Mutating a nanobody against a nucleoside-diphosphate-sugar epimerase

The target is a nucleoside-diphosphate-sugar epimerase from Actinomycetes, possibly a single domain of the enzyme. Its site consists of a largely hydrophobic helix face, a neighboring strand and a polar loop. The binder is a 118-residue nanobody, numbered sequentially rather than by an antibody scheme. All structures and binding effects here are model predictions, and experiments might show otherwise.

Target sequence: MTAYGRTKAAGERLALAAGAVVLRPRAVYGHGDPHLLPRLRRVVRGGQALLPGPDVPLSLTAVENLADACLAATGWPSAAYNIADAEPYQRDRVVEAVCGVRVRHLPIPVATAAATMATALARVTRRPPVLTRYAVEQLTSAVILDIGRARAQGWAPRRTLADFLSEVH

Starting nanobody: EVQLVESGGGLVQPGGSLRLSCAASGYTSSYFMMGWYRQAPGKGREFVAAILWYGSTYYADSVKGRFTISRDNSKNTVYLQMNSLRAEDTAVYYCAAFGSLSINLAYWGQGTQVTVSS

Computed backbone of the complex, before any changes:
Amino acid sequence: MTAYGRTKAAGERLALAAGAVVLRPRAVYGHGDPHLLPRLRRVVRGGQALLPGPDVPLSLTAVENLADACLAATGWPSAAYNIADAEPYQRDRVVEAVCGVRVRHLPIPVATAAATMATALARVTRRPPVLTRYAVEQLTSAVILDIGRARAQGWAPRRTLADFLSEVH
Amino acid sequence: EVQLVESGGGLVQPGGSLRLSCAASGYTSSYFMMGWYRQAPGKGREFVAAILWYGSTYYADSVKGRFTISRDNSKNTVYLQMNSLRAEDTAVYYCAAFGSLSINLAYWGQGTQVTVSS
């Protein structure tokens, strides 16, 4: 667990102790998103995306699905609730749809070695590394959220990534 | 520290109009959503309207067509135009702000009273 992940988990425990509803979204995307979609575009080089390891499933969260949960949650019992789109997406299909390129796979040991070399090069050149071991780990880990607790409260995620992409293209 | 200050409440006759304002201050770079809830005496807090940073709006069925939410990002202020007011709209109206990085549900204002009576 990263330092960011540890700090976020500690804040959730404090909120639950105070009787709060805690919403746990993952990889929020939407109009004006400065982080998720631009980061995905950085994996494109030479008209294709080289991603480490085989395809993995990922939960993403449309900002509108999160907004619906925020509006409904004032009546929910105190607990932490995972918030995500109805179905997980395949990483490779997300990258292909967002970036408009084919995804090709790089074996994880090769990607890890490249990240190690990029880190060593960054130390010599005094520039940020172009690839880190953390980025390789993030791209190779399946992340699927169980949204059942929120659904039991009557919340339903109605927006999808396809809906979003059709509006911005 | 985030502070939300509501204004514009008052006494109005049925069929009249009011415009509520909510100014947000304090440290935060942005809220992905701001909105209004209301609470009548002896009742729970009820959702009224919300607006996303980029203009998408949400309304409770009971106020659709009568209330309009809008936002002035240069002033970090959200407005609720309330037309065709009815006695059942009488409540304390609360502003709420929702941050994308804060997962406590909302920051709340102190409320402004709206009273609709003949």
């Amino acid at each position: 667990m990263t330092a960011y992940g540890r700090t976020k988990a500690a804040g959730e425990r404090l909120a639950l102790a105070a009787g709060a509803v805690v919403l746990r979204p993952r990889a929020v995307y939407g109009h004006g998103d400065p982080h998720l979609l631009p980061r995905l575009r950085r994996v494109v080089r030479g008209g294709q995306a080289l991603l480490p390891g085989p395809d993995v499933p990922l939960s993403l969260t449309a900002v509108e699905n999160l907004a619906d949960a925020c509006l409904a949650a004032t009546g929910w019992p105190s607990a932490a609730y995972n918030i995500a789109d109805a179905e997980p997406y395949q990483r490779d299909r997300v990258v292909e749809a967002v970036c408009g390129v084919r995804v090709r796979h790089l074996p994880i040991p090769v990607a890890t070695a490249a990240a190690t070399m990029a880190t060593a090069l960054a130390r010599v050149t005094r520039r940020p590394p172009v690839l880190t071991r953390y980025a390789v780990e993030q791209l190779t880990s399946a992340v699927i959220l169980d949204i059942g607790r929120a659904r039991a409260q009557g919340w339903a995620p109605r927006r999808t990534l396809a809906d979003f992409l059709s509006e911005v293209h | 520290e985030v502070q939300l200050v509501e204004s514009g409440g008052g006494l109005v006759q049925p069929g009249g109009s009011l415009r509520l304002s909510c100014a947000a201050s304090g440290y935060t770079s942005s809220y992905f959503m701001m909105g209004w809830y209301r609470q009548a005496p002896g009742k729970g807090r009820e959702f009224v309207a919300a607006i996303l940073w980029y203009g998408s709006t949400y309304y409770a069925d009971s106020v659709k067509g009568r209330f309009t939410i809008s936002r002035d990002n240069s002033k970090n202020t959200v407005y609720l135009q309330m037309n065709s007011l009815r006695a059942e709209d009488t409540a304390v109206y609360y502003c709420a702000a929702f941050g994308s990085l804060s997962i406590n549900l909302a920051y709340w204002g102190q409320g402004t009273q709206v009273t609709v009576s003949s």

Initially, nanobody residues F32 and M33 in CDR1 cover V63, L66, A67, C70 and L71 of the target helix. F47 and Y58 also meet L71, F98 meets C70, and the framework's Y37 and W108 reach T74. Y54 rests against H31 in the target loop, while I103 makes a backbone hydrogen bond with the strand's L23. Each variant mutates the incumbent, the best design so far, and is compared with it.

1. M33Y, in CDR1, decreases predicted affinity. The methionine lies across target A67, C70 and L71, whereas the tyrosine variant cannot be placed reliably. A rigid ring may fit this surface less easily than a flexible chain. The starting design remains the incumbent.

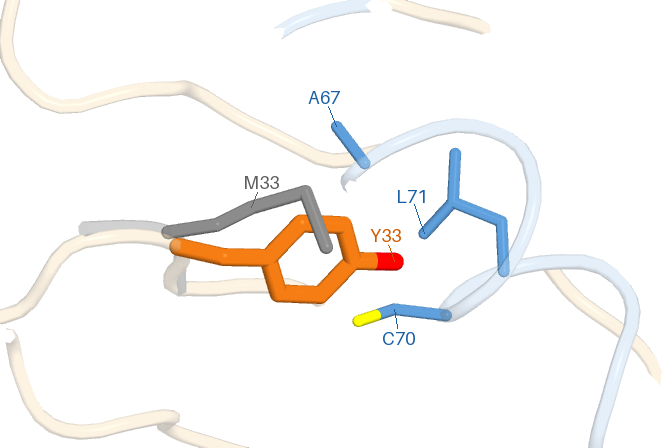
M33Y is laid onto the earlier pose near target A67, C70 and L71, with the old side chain gray, the new one orange and target residues blue. Here and below, any dashes link polar atoms that lie close in one sampled model; some don't hold up in repeat predictions, and the text doesn't count them.

2. W53S in CDR2 and F98W in CDR3 together come out ahead in the prediction. W53 has no consistent partner, and its small replacement just grazes target G32. W98 keeps the phenylalanine's contact with C70. The nanobody's Y58 gains A67, while F32 loses C70 and W108 loses T74. Shedding an idle ring or enlarging an engaged one could help, but the effects cannot be separated. Both mutations are carried forward.

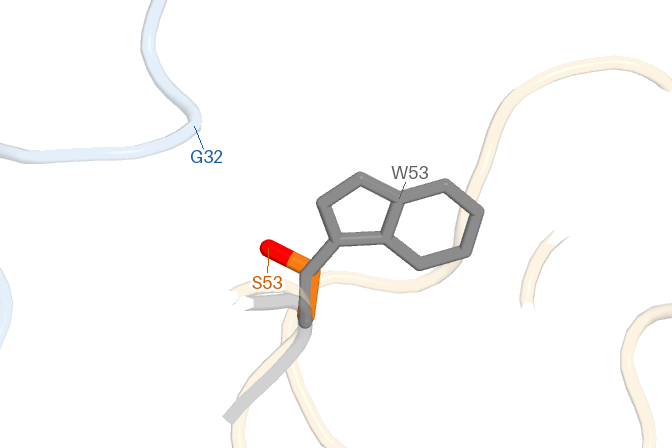
W53S is shown beside target G32.

3. With F32W and M33W, predicted affinity decreases sharply. In the incumbent, F32 touches target V63 and M33 touches C70 and L71, but the variant has no dependable pose. Adjacent tryptophans may be too bulky for the helix face, and the pair is dropped.

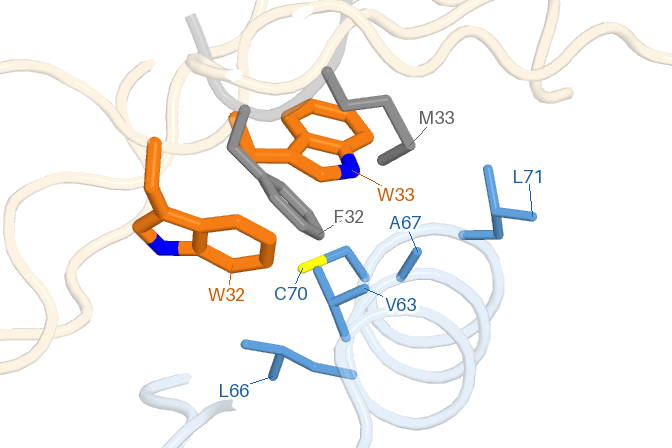
F32W and M33W are shown with target V63, L66, A67, C70 and L71.

4. The CDR3 pair W98V and L105M is expected to reduce affinity greatly. W98 rests on target C70, while L105 only brushes A20. The variant's placement is too uncertain to assign new contacts. Losing the broad ring is a plausible cause, though L105M may contribute. The incumbent stays.

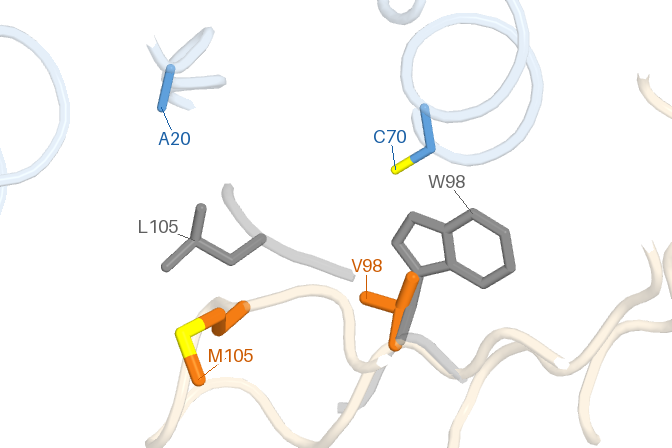
W98V and L105M are laid onto the earlier pose near target A20 and C70.

5. Combining F32L with L105I puts the variant behind in the prediction. The pose shifts, position 32 trades target V63 for L66, and position 105 loses its faint contact with A20. Both mutations preserve hydrophobicity, which suggests that shape matters too. Neither is kept.

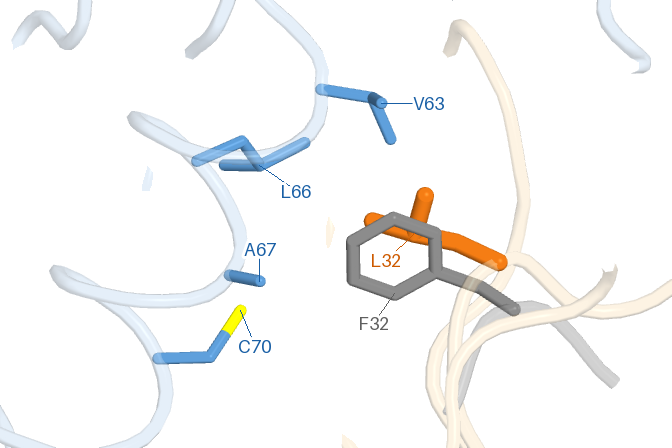
F32L is shown with target V63, L66, A67 and C70.

6. Y58R, in CDR2, increases predicted affinity. The tyrosine lies against target A67 and L71, whereas the arginine retains L71 and forms a salt bridge with D68. Arginine seems well suited here, since its hydrocarbon stem can cover a leucine while its charged tip reaches an acid. The pose shifts, and the nanobody's I103 gains P25. This variant becomes the incumbent.

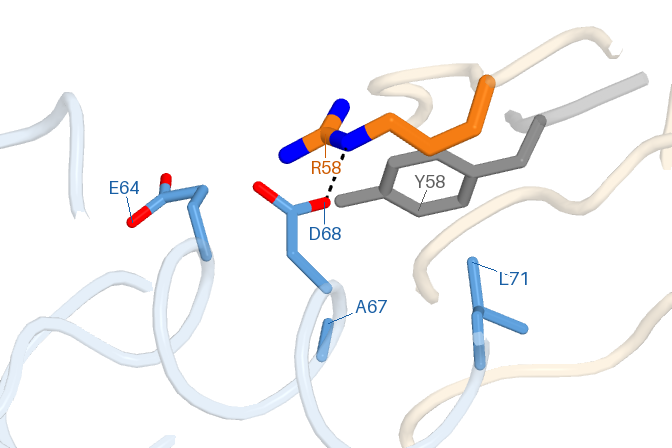
Y58R is shown with target E64, A67, D68 and L71.

7. N104F, in CDR3, leaves predicted affinity essentially unchanged. The asparagine contacts target V22 and L23 and hydrogen-bonds to the L23 backbone, while the phenylalanine finds no lasting partner. The pose shifts, and the neighboring I103 loses P25 and L66. The contacts do not explain why these losses cost so little. N104 is retained.

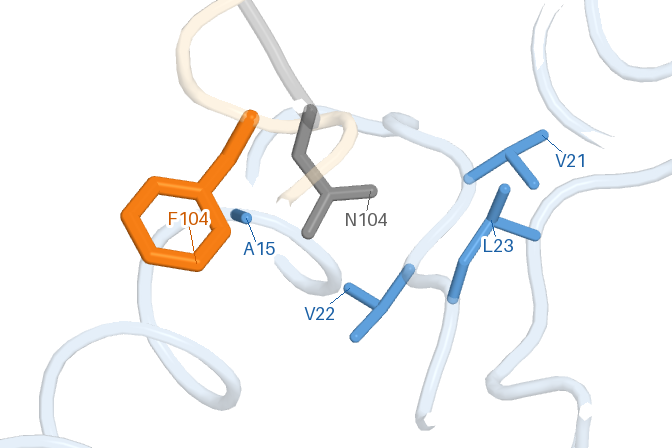
N104F is shown with target A15, V21, V22 and L23.

8. Together, W98M and I103K fall far behind in the prediction. In the incumbent, W98 covers target C70 and L71, and I103 sits against P25 and L66. No reliable arrangement emerges for the variant. Removing the ring and bringing a charge to a nonpolar patch could each be costly, and both mutations are discarded.

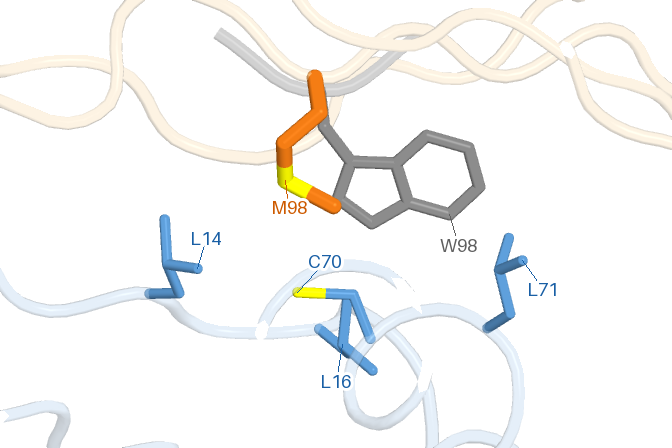
W98M is shown with target L14, L16, C70 and L71.

9. F32N with Y54I brings a large decrease in predicted affinity. The nanobody adopts a different pose, in which N32 meets target V28 and V63 in place of the phenylalanine's V63 and A67. I54 still touches H31 but loses the tyrosine's contact and hydrogen bond with E64. A small amide is probably a poor cover for the helix, although either mutation could be responsible. The incumbent holds.

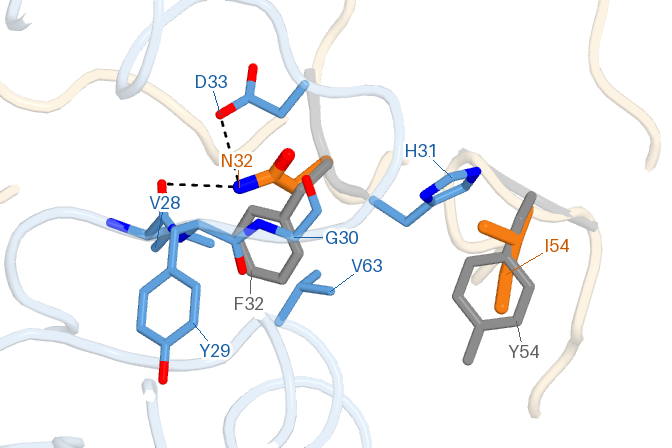
F32N and Y54I are shown with the old binder laid onto the new pose, near target V28, H31 and V63.

10. F32V and N104L are jointly expected to reduce affinity. In a shifted pose, the short valine makes no stable contact where F32 reaches target V63 and A67. L104 meets V21 and C70, giving up V22 and the hydrogen bond to L23, and I103 loses P25. Since replacing N104 alone is tolerated in variant 7, suspicion falls on F32V, though leucine may behave differently from phenylalanine at 104. Neither is adopted.

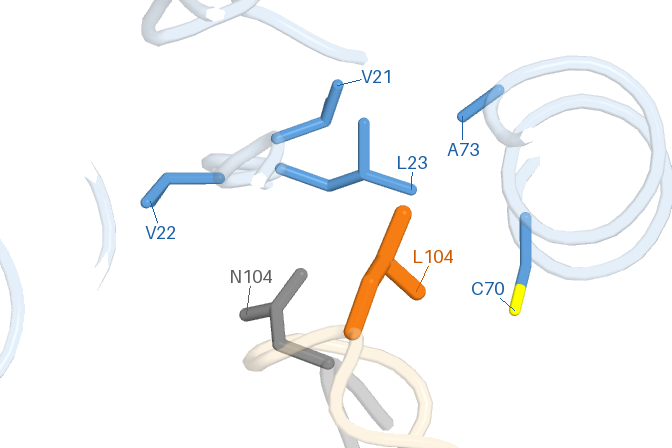
N104L is shown with target V21, V22, L23, C70 and A73.

11. Predicted affinity decreases steeply with M33R and R58K. M33 contacts target A67 and L71, and R58 pairs with D68, but the variant cannot be positioned with confidence. Arginine at 33 brings charge to a hydrophobic surface, and lysine at 58 may not reproduce arginine's reach and geometry. The incumbent is unchanged.

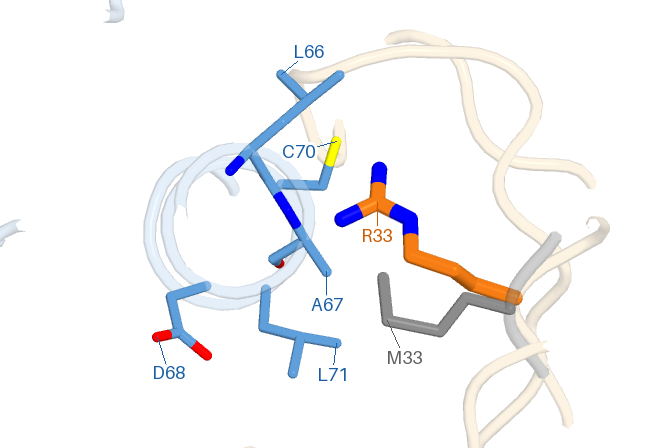
M33R is laid onto the earlier pose near target L66, A67, D68, C70 and L71.

12. A50Y, in CDR2, comes out behind in the prediction. The alanine touches target L71, and the tyrosine adds A67 and a hydrogen bond to D68. However, the pose shifts: although the nanobody's Y37 gains L71, it loses T74, while M33 loses L71 and Y54 loses E64. The ring appears to make its contacts at its neighbors' expense, and A50 stays.

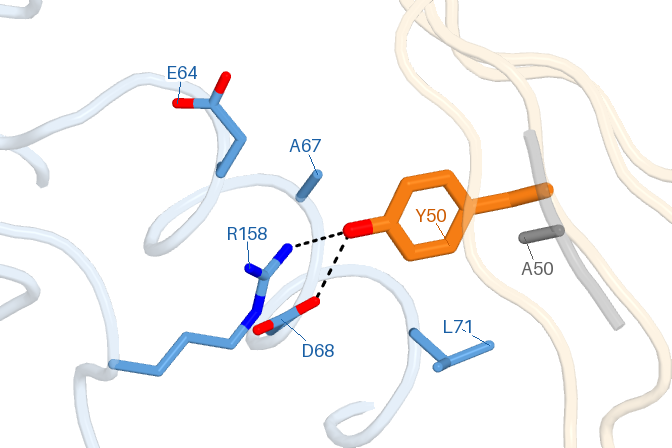
A50Y is shown with target E64, A67, D68, L71 and R158.

13. Pairing A50F with W98F decreases predicted affinity. The nanobody binds in another pose, with F50 against target C70 as well as L71, and F98 on L16, away from the tryptophan's partners C70 and L71. The new ring at 50 may displace position 98 from the helix. The pair is set aside.

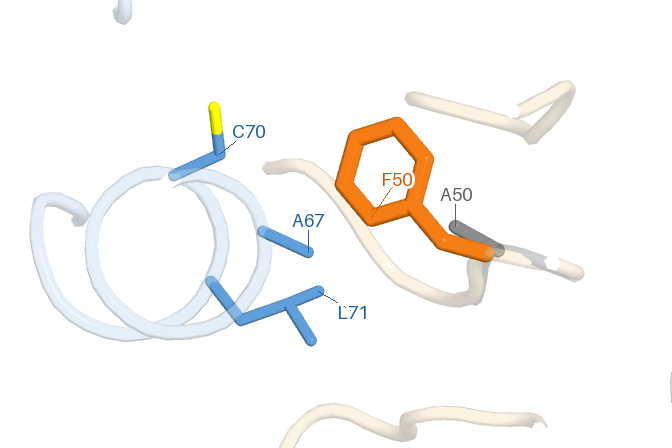
A50F is shown with the old binder laid onto the new pose, near target A67, C70 and L71.

14. W98I and I103V, both in CDR3, are expected to reduce affinity substantially. As the pose shifts, I98 keeps target C70 but loses L71, and V103 leaves P25 and L66 to skim G11. The nanobody's N104 also loses V22, and Y37 loses a hydrogen bond to the L71 backbone. These smaller side chains seem unable to span the same surface, and they are not kept.

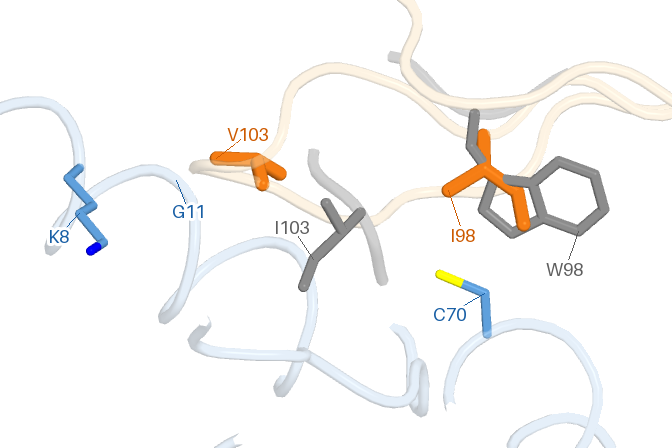
I103V and W98I are shown with the old binder laid onto the new pose, near target K8, G11 and C70.

15. S30Y in CDR1, combined with Y54G in CDR2, is expected to enhance affinity. S30 has no regular partner, but Y30 lies against target G32 and P34 and hydrogen-bonds to the H31 backbone. G54 gives up E64 and only grazes H31, while the adjacent S53 gains hydrogen bonds to H31. The framework's Y37 loses T74 and its bond to L71. Glycine may let CDR2 approach the target loop as the new ring covers it, but neither mutation is tested alone. Both enter the incumbent.

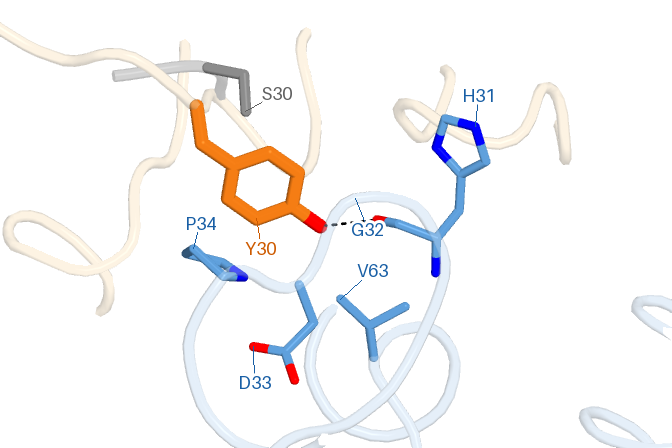
S30Y is shown with the old binder laid onto the new pose, near target H31, G32, D33, P34 and V63.

16. The reversion R58Y decreases predicted affinity. Tyrosine contacts target A67 and L71 but cannot replace the salt bridge with D68. The pose shifts, and the nanobody's S53 loses a backbone hydrogen bond to H31. Together with variant 6, this supports arginine in both backgrounds, and R58 remains.

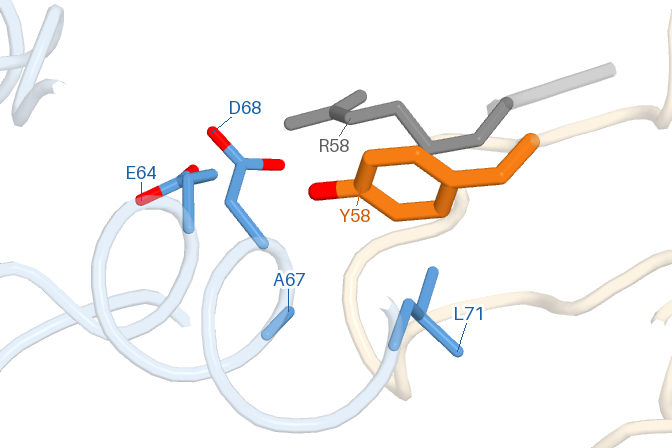
R58Y is shown with target E64, A67, D68 and L71.

17. On its own, A50F lands far behind in the prediction. The nanobody takes a different pose, with F50 touching target C70 instead of the alanine's L71. Every aromatic variant at 50 moves the binder, suggesting that there is little room for a ring. The alanine is kept.

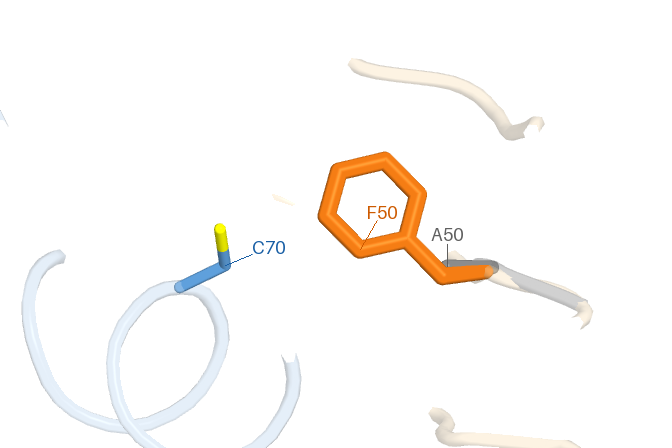
A50F is shown with the old binder laid onto the new pose, near target C70.

18. With the CDR2 pair L52N and S53G, predicted affinity decreases markedly. L52 lies along target V63, E64 and A67, and S53 hydrogen-bonds to H31, whereas the variant yields no trustworthy pose. Losing the leucine's nonpolar surface, the serine's hydroxyl or both may loosen this loop. The incumbent stands.

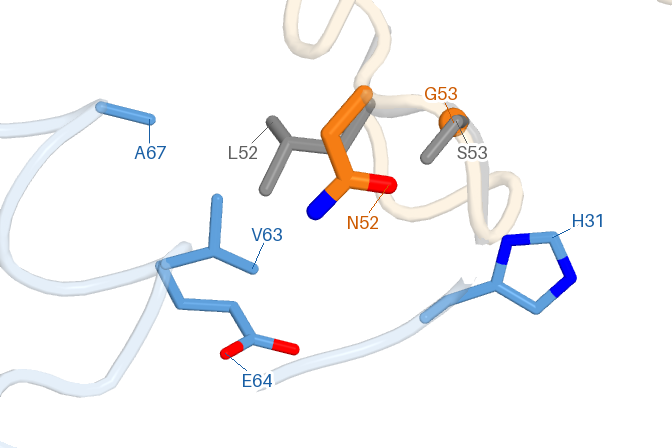
L52N and S53G are laid onto the earlier pose near target H31, V63, E64 and A67.

The best design overall is variant 15, carrying S30Y, W53S, Y54G, Y58R and F98W. It comes out far ahead of the start in the prediction, and its interface is modelled with moderate confidence.

Final nanobody: EVQLVESGGGLVQPGGSLRLSCAASGYTSYYFMMGWYRQAPGKGREFVAAILSGGSTRYADSVKGRFTISRDNSKNTVYLQMNSLRAEDTAVYYCAAWGSLSINLAYWGQGTQVTVSS

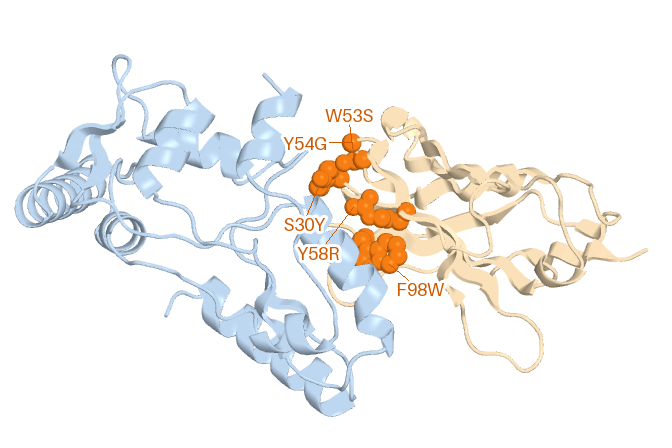
The final complex is shown with the target pale blue, the binder pale orange and side chains that differ from the start as orange spheres.

Against the target helix, from V63 to L71, the predictions favor a fitted hydrophobic surface on the nanobody: aromatic F32 and W98, flexible M33, aliphatic L52 and small A50, supported by F47. The clearest individual gain is arginine at 58, which pairs with target D68 while covering L71. At the target's H31 to P34 loop, they favor Y30 together with a small hydrogen-bonding S53 and G54. Toward the strand, nonpolar I103 is retained against target L66, while N104 bonds to L23 but appears replaceable.

The predictions disfavor rings at nanobody positions 33 and 50. Variants that replace F32, shrink W98, put charge at 33 or 103, or replace L52 and S53 also fall behind, although these involve paired mutations and individual blame is uncertain. A new contact seems most useful when it leaves the existing cover of the helix in place.